Scientist: The target is the polymerase beta nucleotidyltransferase domain-containing protein from Heyndrickxia coagulans: MRREIIAFLKEKIDPDFIIVRFVCKRYARPDSDVDIAFYKEGGILAPYECFLFAQELADRLNKDVDLIDLNQAPTVFQAQIFATGIVMDMKNENALNVKRMLAYRLYAKLNEERA

The starting nanobody, numbered sequentially along its chain, is: QVQLQESGGGLVQAGGSLRLSCAASGGTFDINYMAWFRQAPGKAREFAAGILVNNGGTDYEDSVKGRFTISRDNAKNTMYLQMNSLKPEDTAVYYCAAILPGRDVFVPLDGLAPYWGKGTQVTVSS

Predicted structure:
């Protein structure tokens, strides 16, 4: 599974890093979702491309897949992905650290205002 | 139930130095990120410096770069802020914050709420 996700995304997007989290829904039906987040400096995937790639991954993995472009995700969702996901691949650790720290500091600022 | 305790604030002359500490205690948690924020009178609380717990990566607000150094002692669960070349505009209440991982993927952000300390006053005189 891990190697197939990395290979697919490297071919289609060539992201700077990939974060995956496995989601288990227990309240209605037992099933699993896979959230696959990626980051590409300067790149934004067209919405229809992101949808098609997610469907192709779902078929290959035999799982429900949500493919997330971190450049377009809200700050709150970015912080959640970074805090709960597993880094599957990265070109360099510095790019990941910069984006992760930014997401965390913006999330902390937002929560200060709500408290 | 993480508790954050700041210390090391006080009065110092411009050009002087202070070292702030933030000790984390209570519960067993994986802390992802710790940071210092500061709030000058009549202003919003603003980011000053942050550190990633797992690898020591650091981030600084531009006006403190080169003067402030954030560090962490993992064995003591304590974060430090070394503040050098202090200026009157550094006068503020300094708050420690910690971000923990989320616990429940179906309830967004329940486990991500930052824990805040009560703050420590730093006053820099001309």
């Amino acid at each position: 599974m891990r190697r197939e996700i990395i290979a697919f995304l490297k071919e289609k997007i060539d992201p700077d890093f990939i974060i995956v989290r496995f989601v288990c829904k227990r309240y209605a039906r037992p099933d699993s979702d896979v959230d696959i987040a990626f980051y590409k400096e300067g790149g934004i995937l067209a919405p229809y491309e992101c949808f098609l790639f997610a469907q192709e991954l779902a078929d290959r993995l035999n799982k429900d897949v949500d493919l997330i472009d971190l450049n377009q995700a809200p700050t709150v969702f970015q912080a959640q992905i970074f805090a709960t996901g597993i880094v599957m691949d990265m070109k360099n650790e510095n790019a990941l650290n910069v984006k992760r720290m930014l997401a965390y500091r913006l999330y902390a600022k937002l929560n200060e205002e709500r408290a | 139930q993480v508790q954050l305790q700041e210390s090391g604030g006080g009065l110092v002359q411009a050009g002087g130095s202070l070292r702030l500490s933030c000790a984390a205690s209570g519960g067993t948690f994986d802390i992802n990120y710790m940071a210092w924020f500061r709030q000058a009178p009549g202003k919003a609380r603003e980011f000053a410096a942050g550190i990633l717990v797992n690898n020591g990566g650091t981030d600084y607000e531009d006006s403190v770069k080169g003067r402030f150094t954030i560090s962490r002692d993992n064995a003591k669960n304590t974060m430090y802020l070394q503040m050098n070349s202090l200026k009157p505009e550094d006068t503020a209440v300094y708050y420690c914050a910690a971000i923990l991982p989320g616990r429940d993927v179906f309830v967004p952000l329940d486990g991500l709420a930052p824990y805040w300390g009560k703050g420590t006053q730093v006053t820099v005189s001309s």

Colleague: All structures and binding effects here are model predictions, not experimental findings.

Scientist: What is the net effect on binding of giving the starting nanobody Y33S and L112I?

Colleague: A large predicted loss. The binder's Tyr33, in CDR1, lies against target Met101, Tyr104 and Arg105, while its Leu112, in CDR3, meets target Ala79, Gln80 and Tyr107. The candidate has no reliable placement. Losing the ring may matter, but either substitution could be responsible.

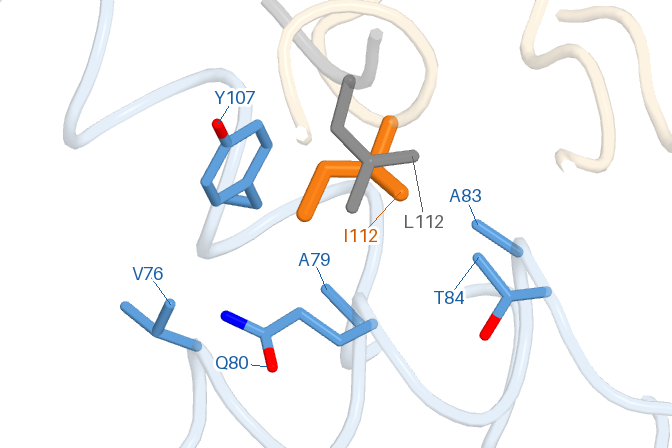
L112I near target Ala79, Gln80 and Tyr107, with the old side chain gray, the new one orange and target residues blue. Each close-up shows one of several predicted models, with close polar atoms joined by dashes; the text goes by what most predictions agree on, which may be fewer bonds.

Scientist: Do N32T and F106P tend to improve or spoil binding?

Colleague: Neither, as modelled. Binder Thr32 still touches target Tyr104 without asparagine's hydrogen bond, and binder Pro106 takes over the contact with target Tyr27. The starting design remains the current lead.

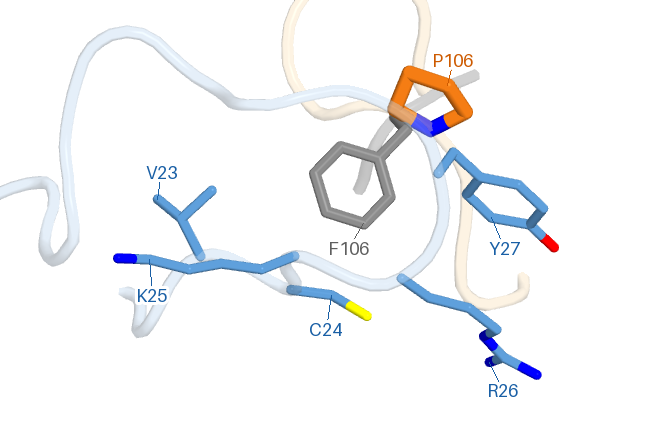
F106P beside target Val23 and Tyr27.

Scientist: Is the binder worse after N55D and L109R?

Colleague: No, it is expected to bind about the same. In CDR2, position 55 trades a hydrogen bond to target Asn97 for a salt bridge with target Arg100, but sits near the like-charged target Glu93. Binder Arg109 leaves target Gln80 and approaches another positive charge, target Arg21. Attraction and repulsion may cancel.

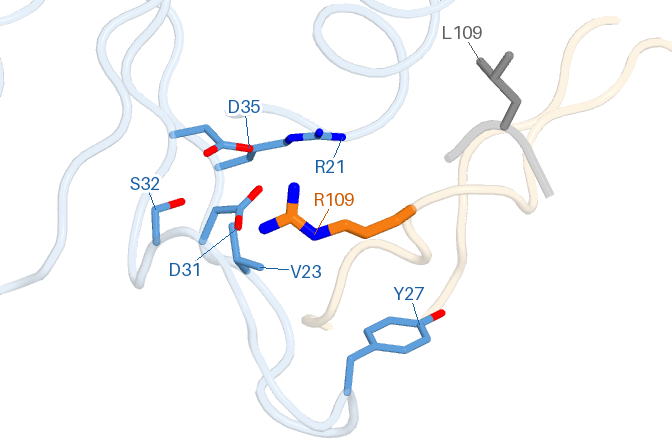
L109R near target Arg21, with the old binder laid onto the new pose.

Scientist: Is the Y33I and I99M candidate predicted to be the better binder?

Colleague: No, far worse, with no dependable arrangement on the target. Binder Ile99 normally contacts target Tyr104 and Tyr107, so both substitutions disturb the neighbors of target Tyr104. A branched side chain may be a poor replacement for the flat ring at 33.

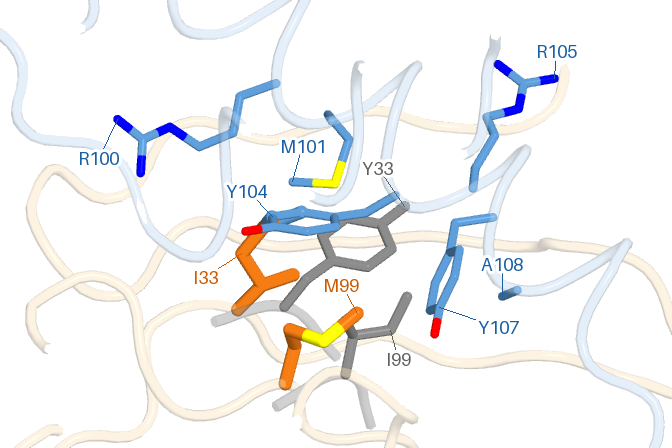
Y33I and I99M around target Met101, Tyr104 and Tyr107.

Scientist: Do Y33F and N54R push affinity up or down?

Colleague: Down, in the prediction, and the docking is uncertain. Phenylalanine keeps the ring, dropping only the hydroxyl. Binder Asn54 grazes target Arg100, so an arginine there might be repelled.

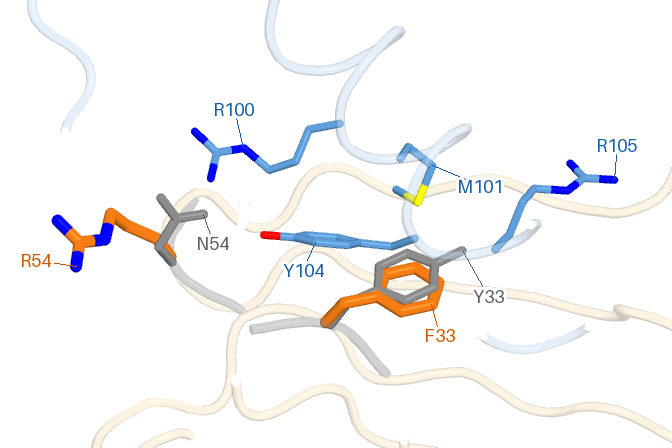
Y33F and N54R near target Arg100 and Tyr104.

Scientist: Does Y33F with G57F favor binding or disfavor it?

Colleague: It strongly favors predicted binding, and becomes the current lead. Binder Phe33 keeps the tyrosine's partners. Binder Gly57 only brushed target Met101, whereas Phe57 covers target Asn97, Val98 and Met101. Burying that largely nonpolar patch plausibly drives the gain, although G57F never appears alone. The previous loss now looks more like the work of N54R.

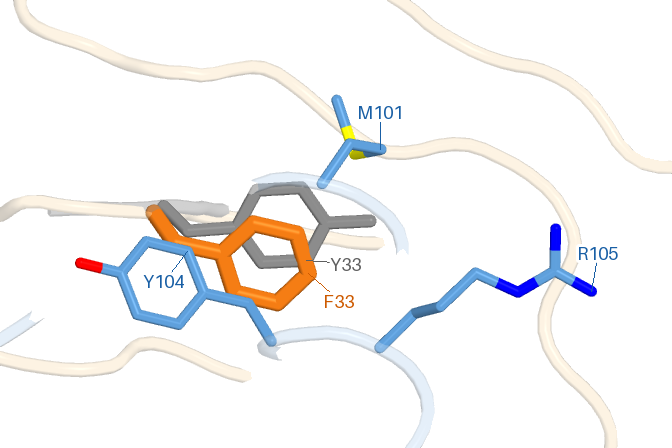
Y33F against target Met101, Tyr104 and Arg105.

Scientist: What net effect do I51Y and L109W have on the current lead?

Colleague: None is predicted. Binder position 51 hardly reaches target Met101 with either side chain. Binder Trp109 settles against target Ala79, Gln80 and Ala83, more contact than leucine makes, yet without evident benefit. Neither is kept.

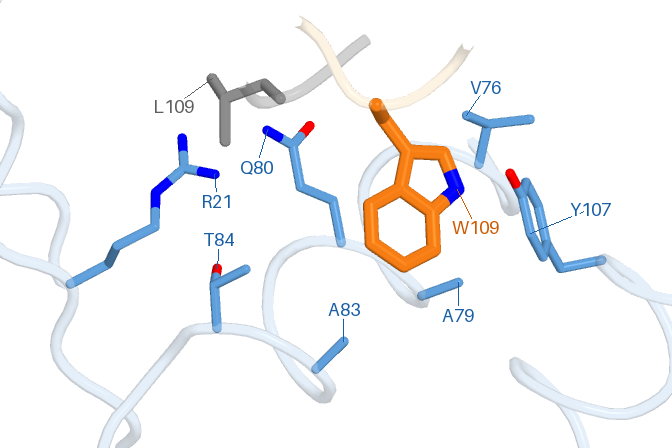
L109W beside target Ala79, Gln80 and Ala83.

Scientist: Would L52G and G102A improve binding or spoil it?

Colleague: They badly spoil modelled binding, leaving no credible complex. Binder Leu52 nestles among target Asn97, Arg100, Met101 and Tyr104, and glycine would leave a gap. Binder Gly102 makes a backbone hydrogen bond with target Ala83, which an added methyl could also upset.

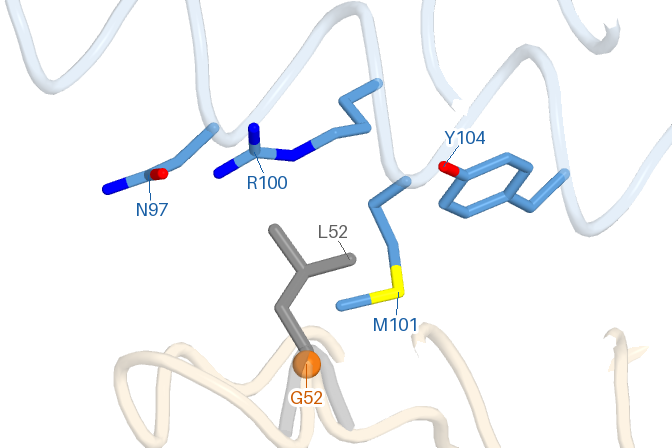
L52G amid target Asn97, Arg100, Met101 and Tyr104.

Scientist: Do L52I and F57W make it a worse binder?

Colleague: No, predicted binding is similar. Binder Ile52 loses target Tyr104 but keeps its other partners, and binder Trp57 covers the same patch as phenylalanine. The larger ring seems to fit without adding anything, so the current lead stands.

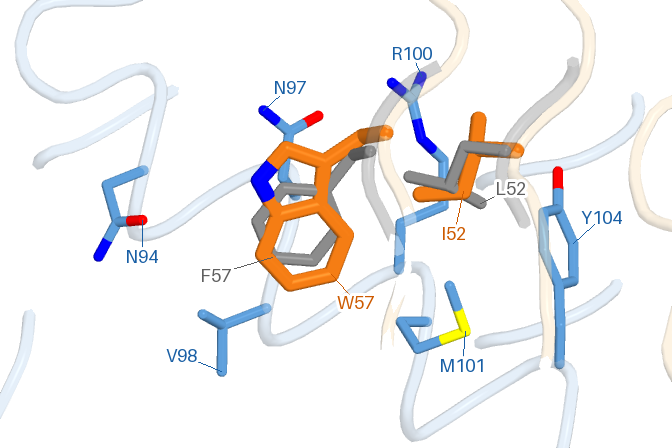
F57W and L52I near target Asn97, Val98 and Met101.

Scientist: Is F33M with L52Y predicted to bind better?

Colleague: No, much worse, and its position is unresolved. Both original binder residues press against target Met101 and Tyr104. Flexible methionine may not replace the ring at 33, and tyrosine may be too bulky at 52.

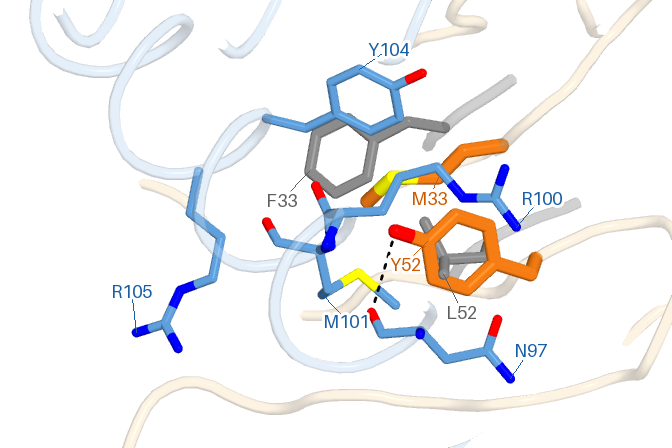
L52Y and F33M around target Met101 and Tyr104.

Scientist: Which way do F33I and I51Y move affinity?

Colleague: Sharply down, by prediction, with no trustworthy fit. The peripheral I51Y is tolerated alongside L109W, so suspicion falls on removing the binder's ring from target Met101, Tyr104 and Arg105.

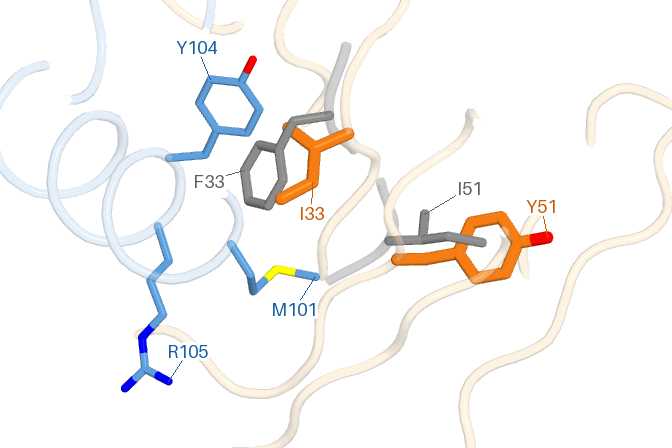
F33I and I51Y near target Met101, Tyr104 and Arg105.

Scientist: Do G50Q and D59W favor or disfavor binding?

Colleague: They heavily disfavor it in the model, which finds no convincing orientation. Binder Asp59 touches target Met101 and forms a salt bridge with target Arg105, which tryptophan cannot do. Binder Gly50 just reaches target Met101, and glutamine might crowd it.

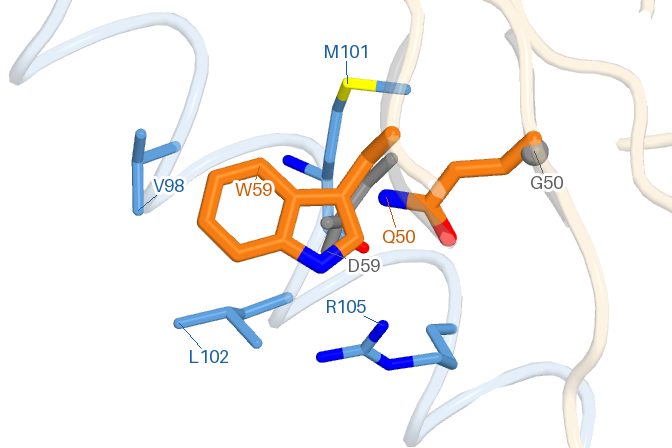
D59W and G50Q near target Met101 and Arg105.

Scientist: What is the net result of I51V and D110Y?

Colleague: No appreciable change in predicted binding. Binder Val51 only skims target Met101, like isoleucine, and binder position 110 has no lasting partner before or after.

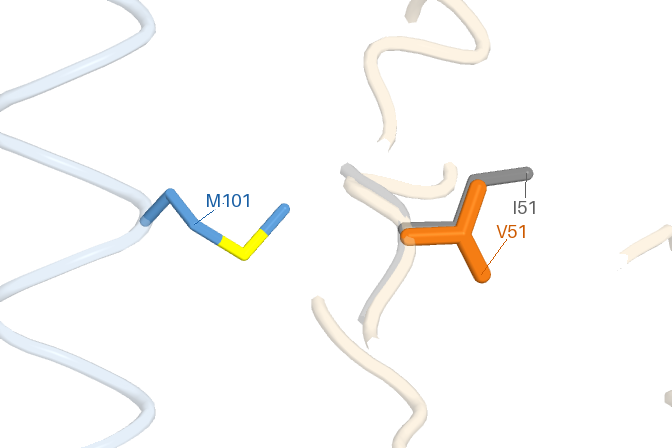
I51V near target Met101.

Scientist: Do F33I and F57S help binding or harm it?

Colleague: They are predicted to harm it greatly, and no clear binding mode emerges. The binder loses both rings flanking target Met101, probably stripping away much of its nonpolar contact.

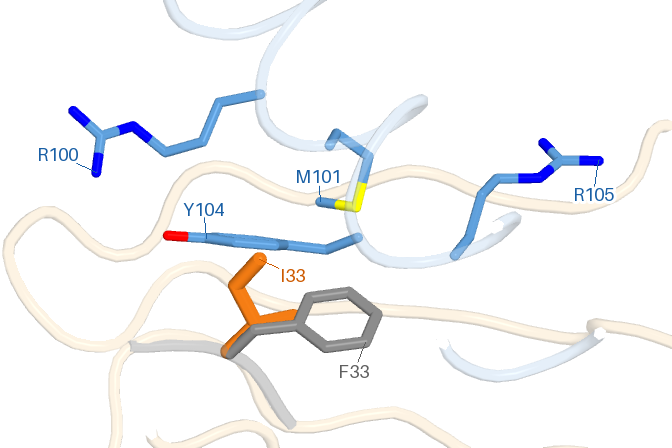
F33I near target Met101 and Tyr104, with the variant laid onto the earlier design's pose.

Scientist: Is binding worse after I99L and F106R?

Colleague: No, it is predicted to be better, and this becomes the current lead. Binder Ile99 by now contacts only target Tyr104, while Leu99 also reaches target Tyr107 and Ala108. Neither side chain at binder position 106 holds a steady contact. Leucine's shape may suit the helix better, though neighboring CDR3 contacts shift too and the credit is not separable.

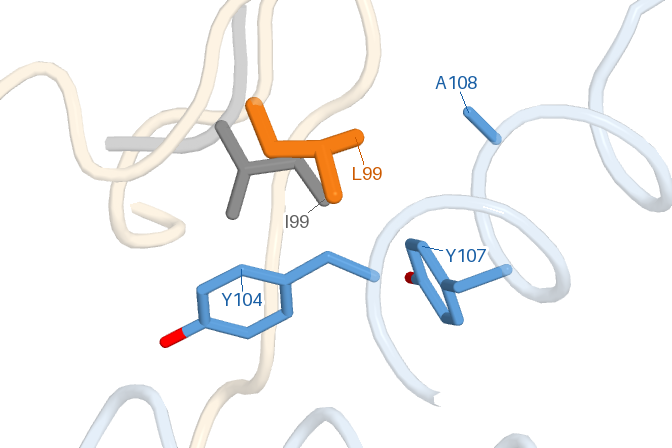
I99L against target Tyr104, Tyr107 and Ala108.

Scientist: Is the T58W and V107Y candidate predicted to be better?

Colleague: No, comparable. Binder position 58 stays at the fringe of target Met101, and binder position 107 finds no consistent partner. The added rings seem to have little to grip, and are not kept.

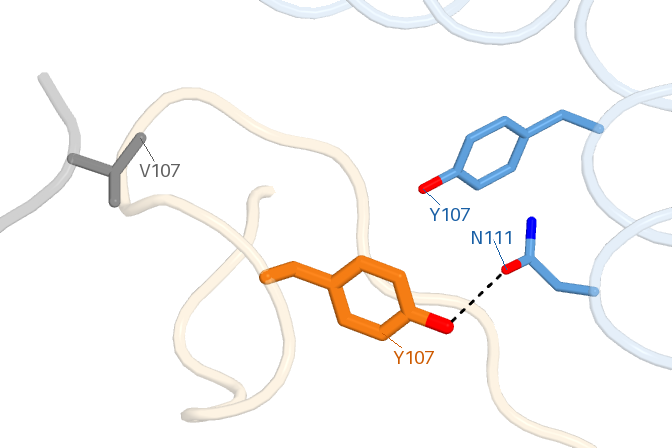
V107Y with target Tyr107 and Asn111, the old binder laid onto the new pose.

Scientist: Do L52I and V105P raise or lower affinity?

Colleague: Neither, it seems from the prediction. Binder Ile52 keeps target Arg100 and Met101 but loses Asn97 and Tyr104. Binder Pro105 grazes target Thr84, where valine has no stable contact, and CDR3 gains backbone hydrogen bonds to target Gln80. These changes may offset each other.

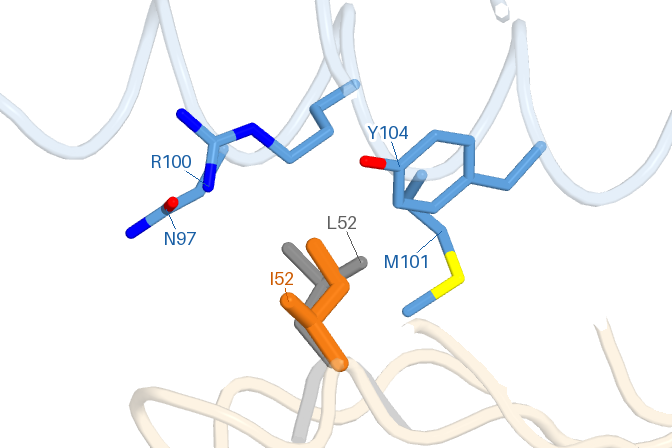
L52I among target Asn97, Arg100, Met101 and Tyr104.

Scientist: Do L112I and P114M favor binding or disfavor it?

Colleague: They favor predicted binding, and both are kept. Binder Pro114 touches only target Asn111, whereas the longer Met114 also spans target Tyr107 and Ala108. Binder Ile112 retains target Ala79 and Tyr107 and adds Gln80, but gives up Ala83, Tyr104 and a backbone hydrogen bond to Tyr107. Methionine's reach may explain the gain, though it is not isolated. Since Ile112 is tolerated here, Y33S looks the likelier cause of the first candidate's loss.

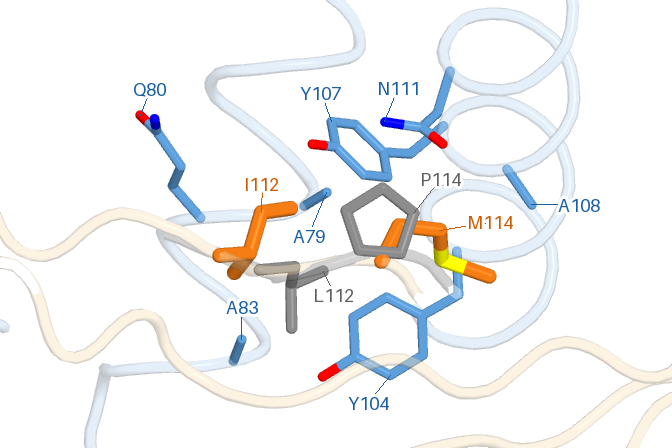
L112I and P114M around target Ala79, Gln80, Tyr107 and Asn111.

Scientist: Which design is best overall?

Colleague: That one, carrying Y33F, G57F, I99L, F106R, L112I and P114M. It is predicted to bind far better than the start, with a confidently modelled interface: QVQLQESGGGLVQAGGSLRLSCAASGGTFDINFMAWFRQAPGKAREFAAGILVNNGFTDYEDSVKGRFTISRDNAKNTMYLQMNSLKPEDTAVYYCAALLPGRDVRVPLDGIAMYWGKGTQVTVSS

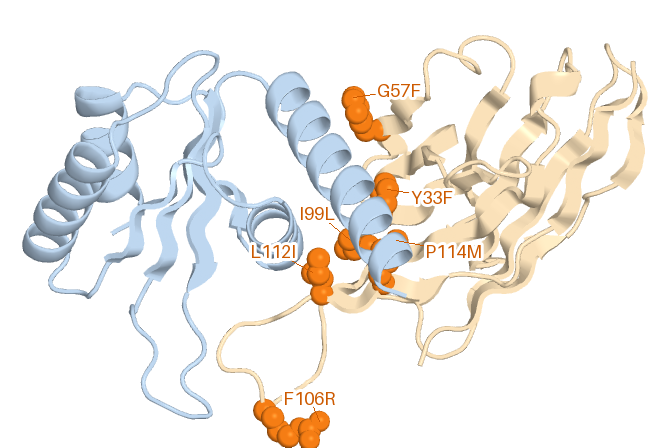
The final complex, target pale blue and binder pale orange, with side chains that differ from the start as orange spheres.

Scientist: What does this target want from a binder?

Colleague: The predictions favor nonpolar coverage of its helical face from Asn97 to Glu112. Around target Met101 and Tyr104, the binder does best with aromatic rings at 33 and 57 and leucine or isoleucine at 52. Binder Leu99, Ile112 and Met114 extend the coverage across target Tyr104, Tyr107 and Ala108. Charges complement it, with binder Asp59 and Glu61 pairing with target Arg105, and binder Arg45 with target Glu112.

The predictions argue against a nonaromatic residue at binder position 33 and, more tentatively, glycine or tyrosine at 52, arginine at 54, and added bulk at 50 and 59, though each comes paired with another substitution. Extra rings at binder positions 51, 58, 107, 109 and 110 bring no predicted benefit.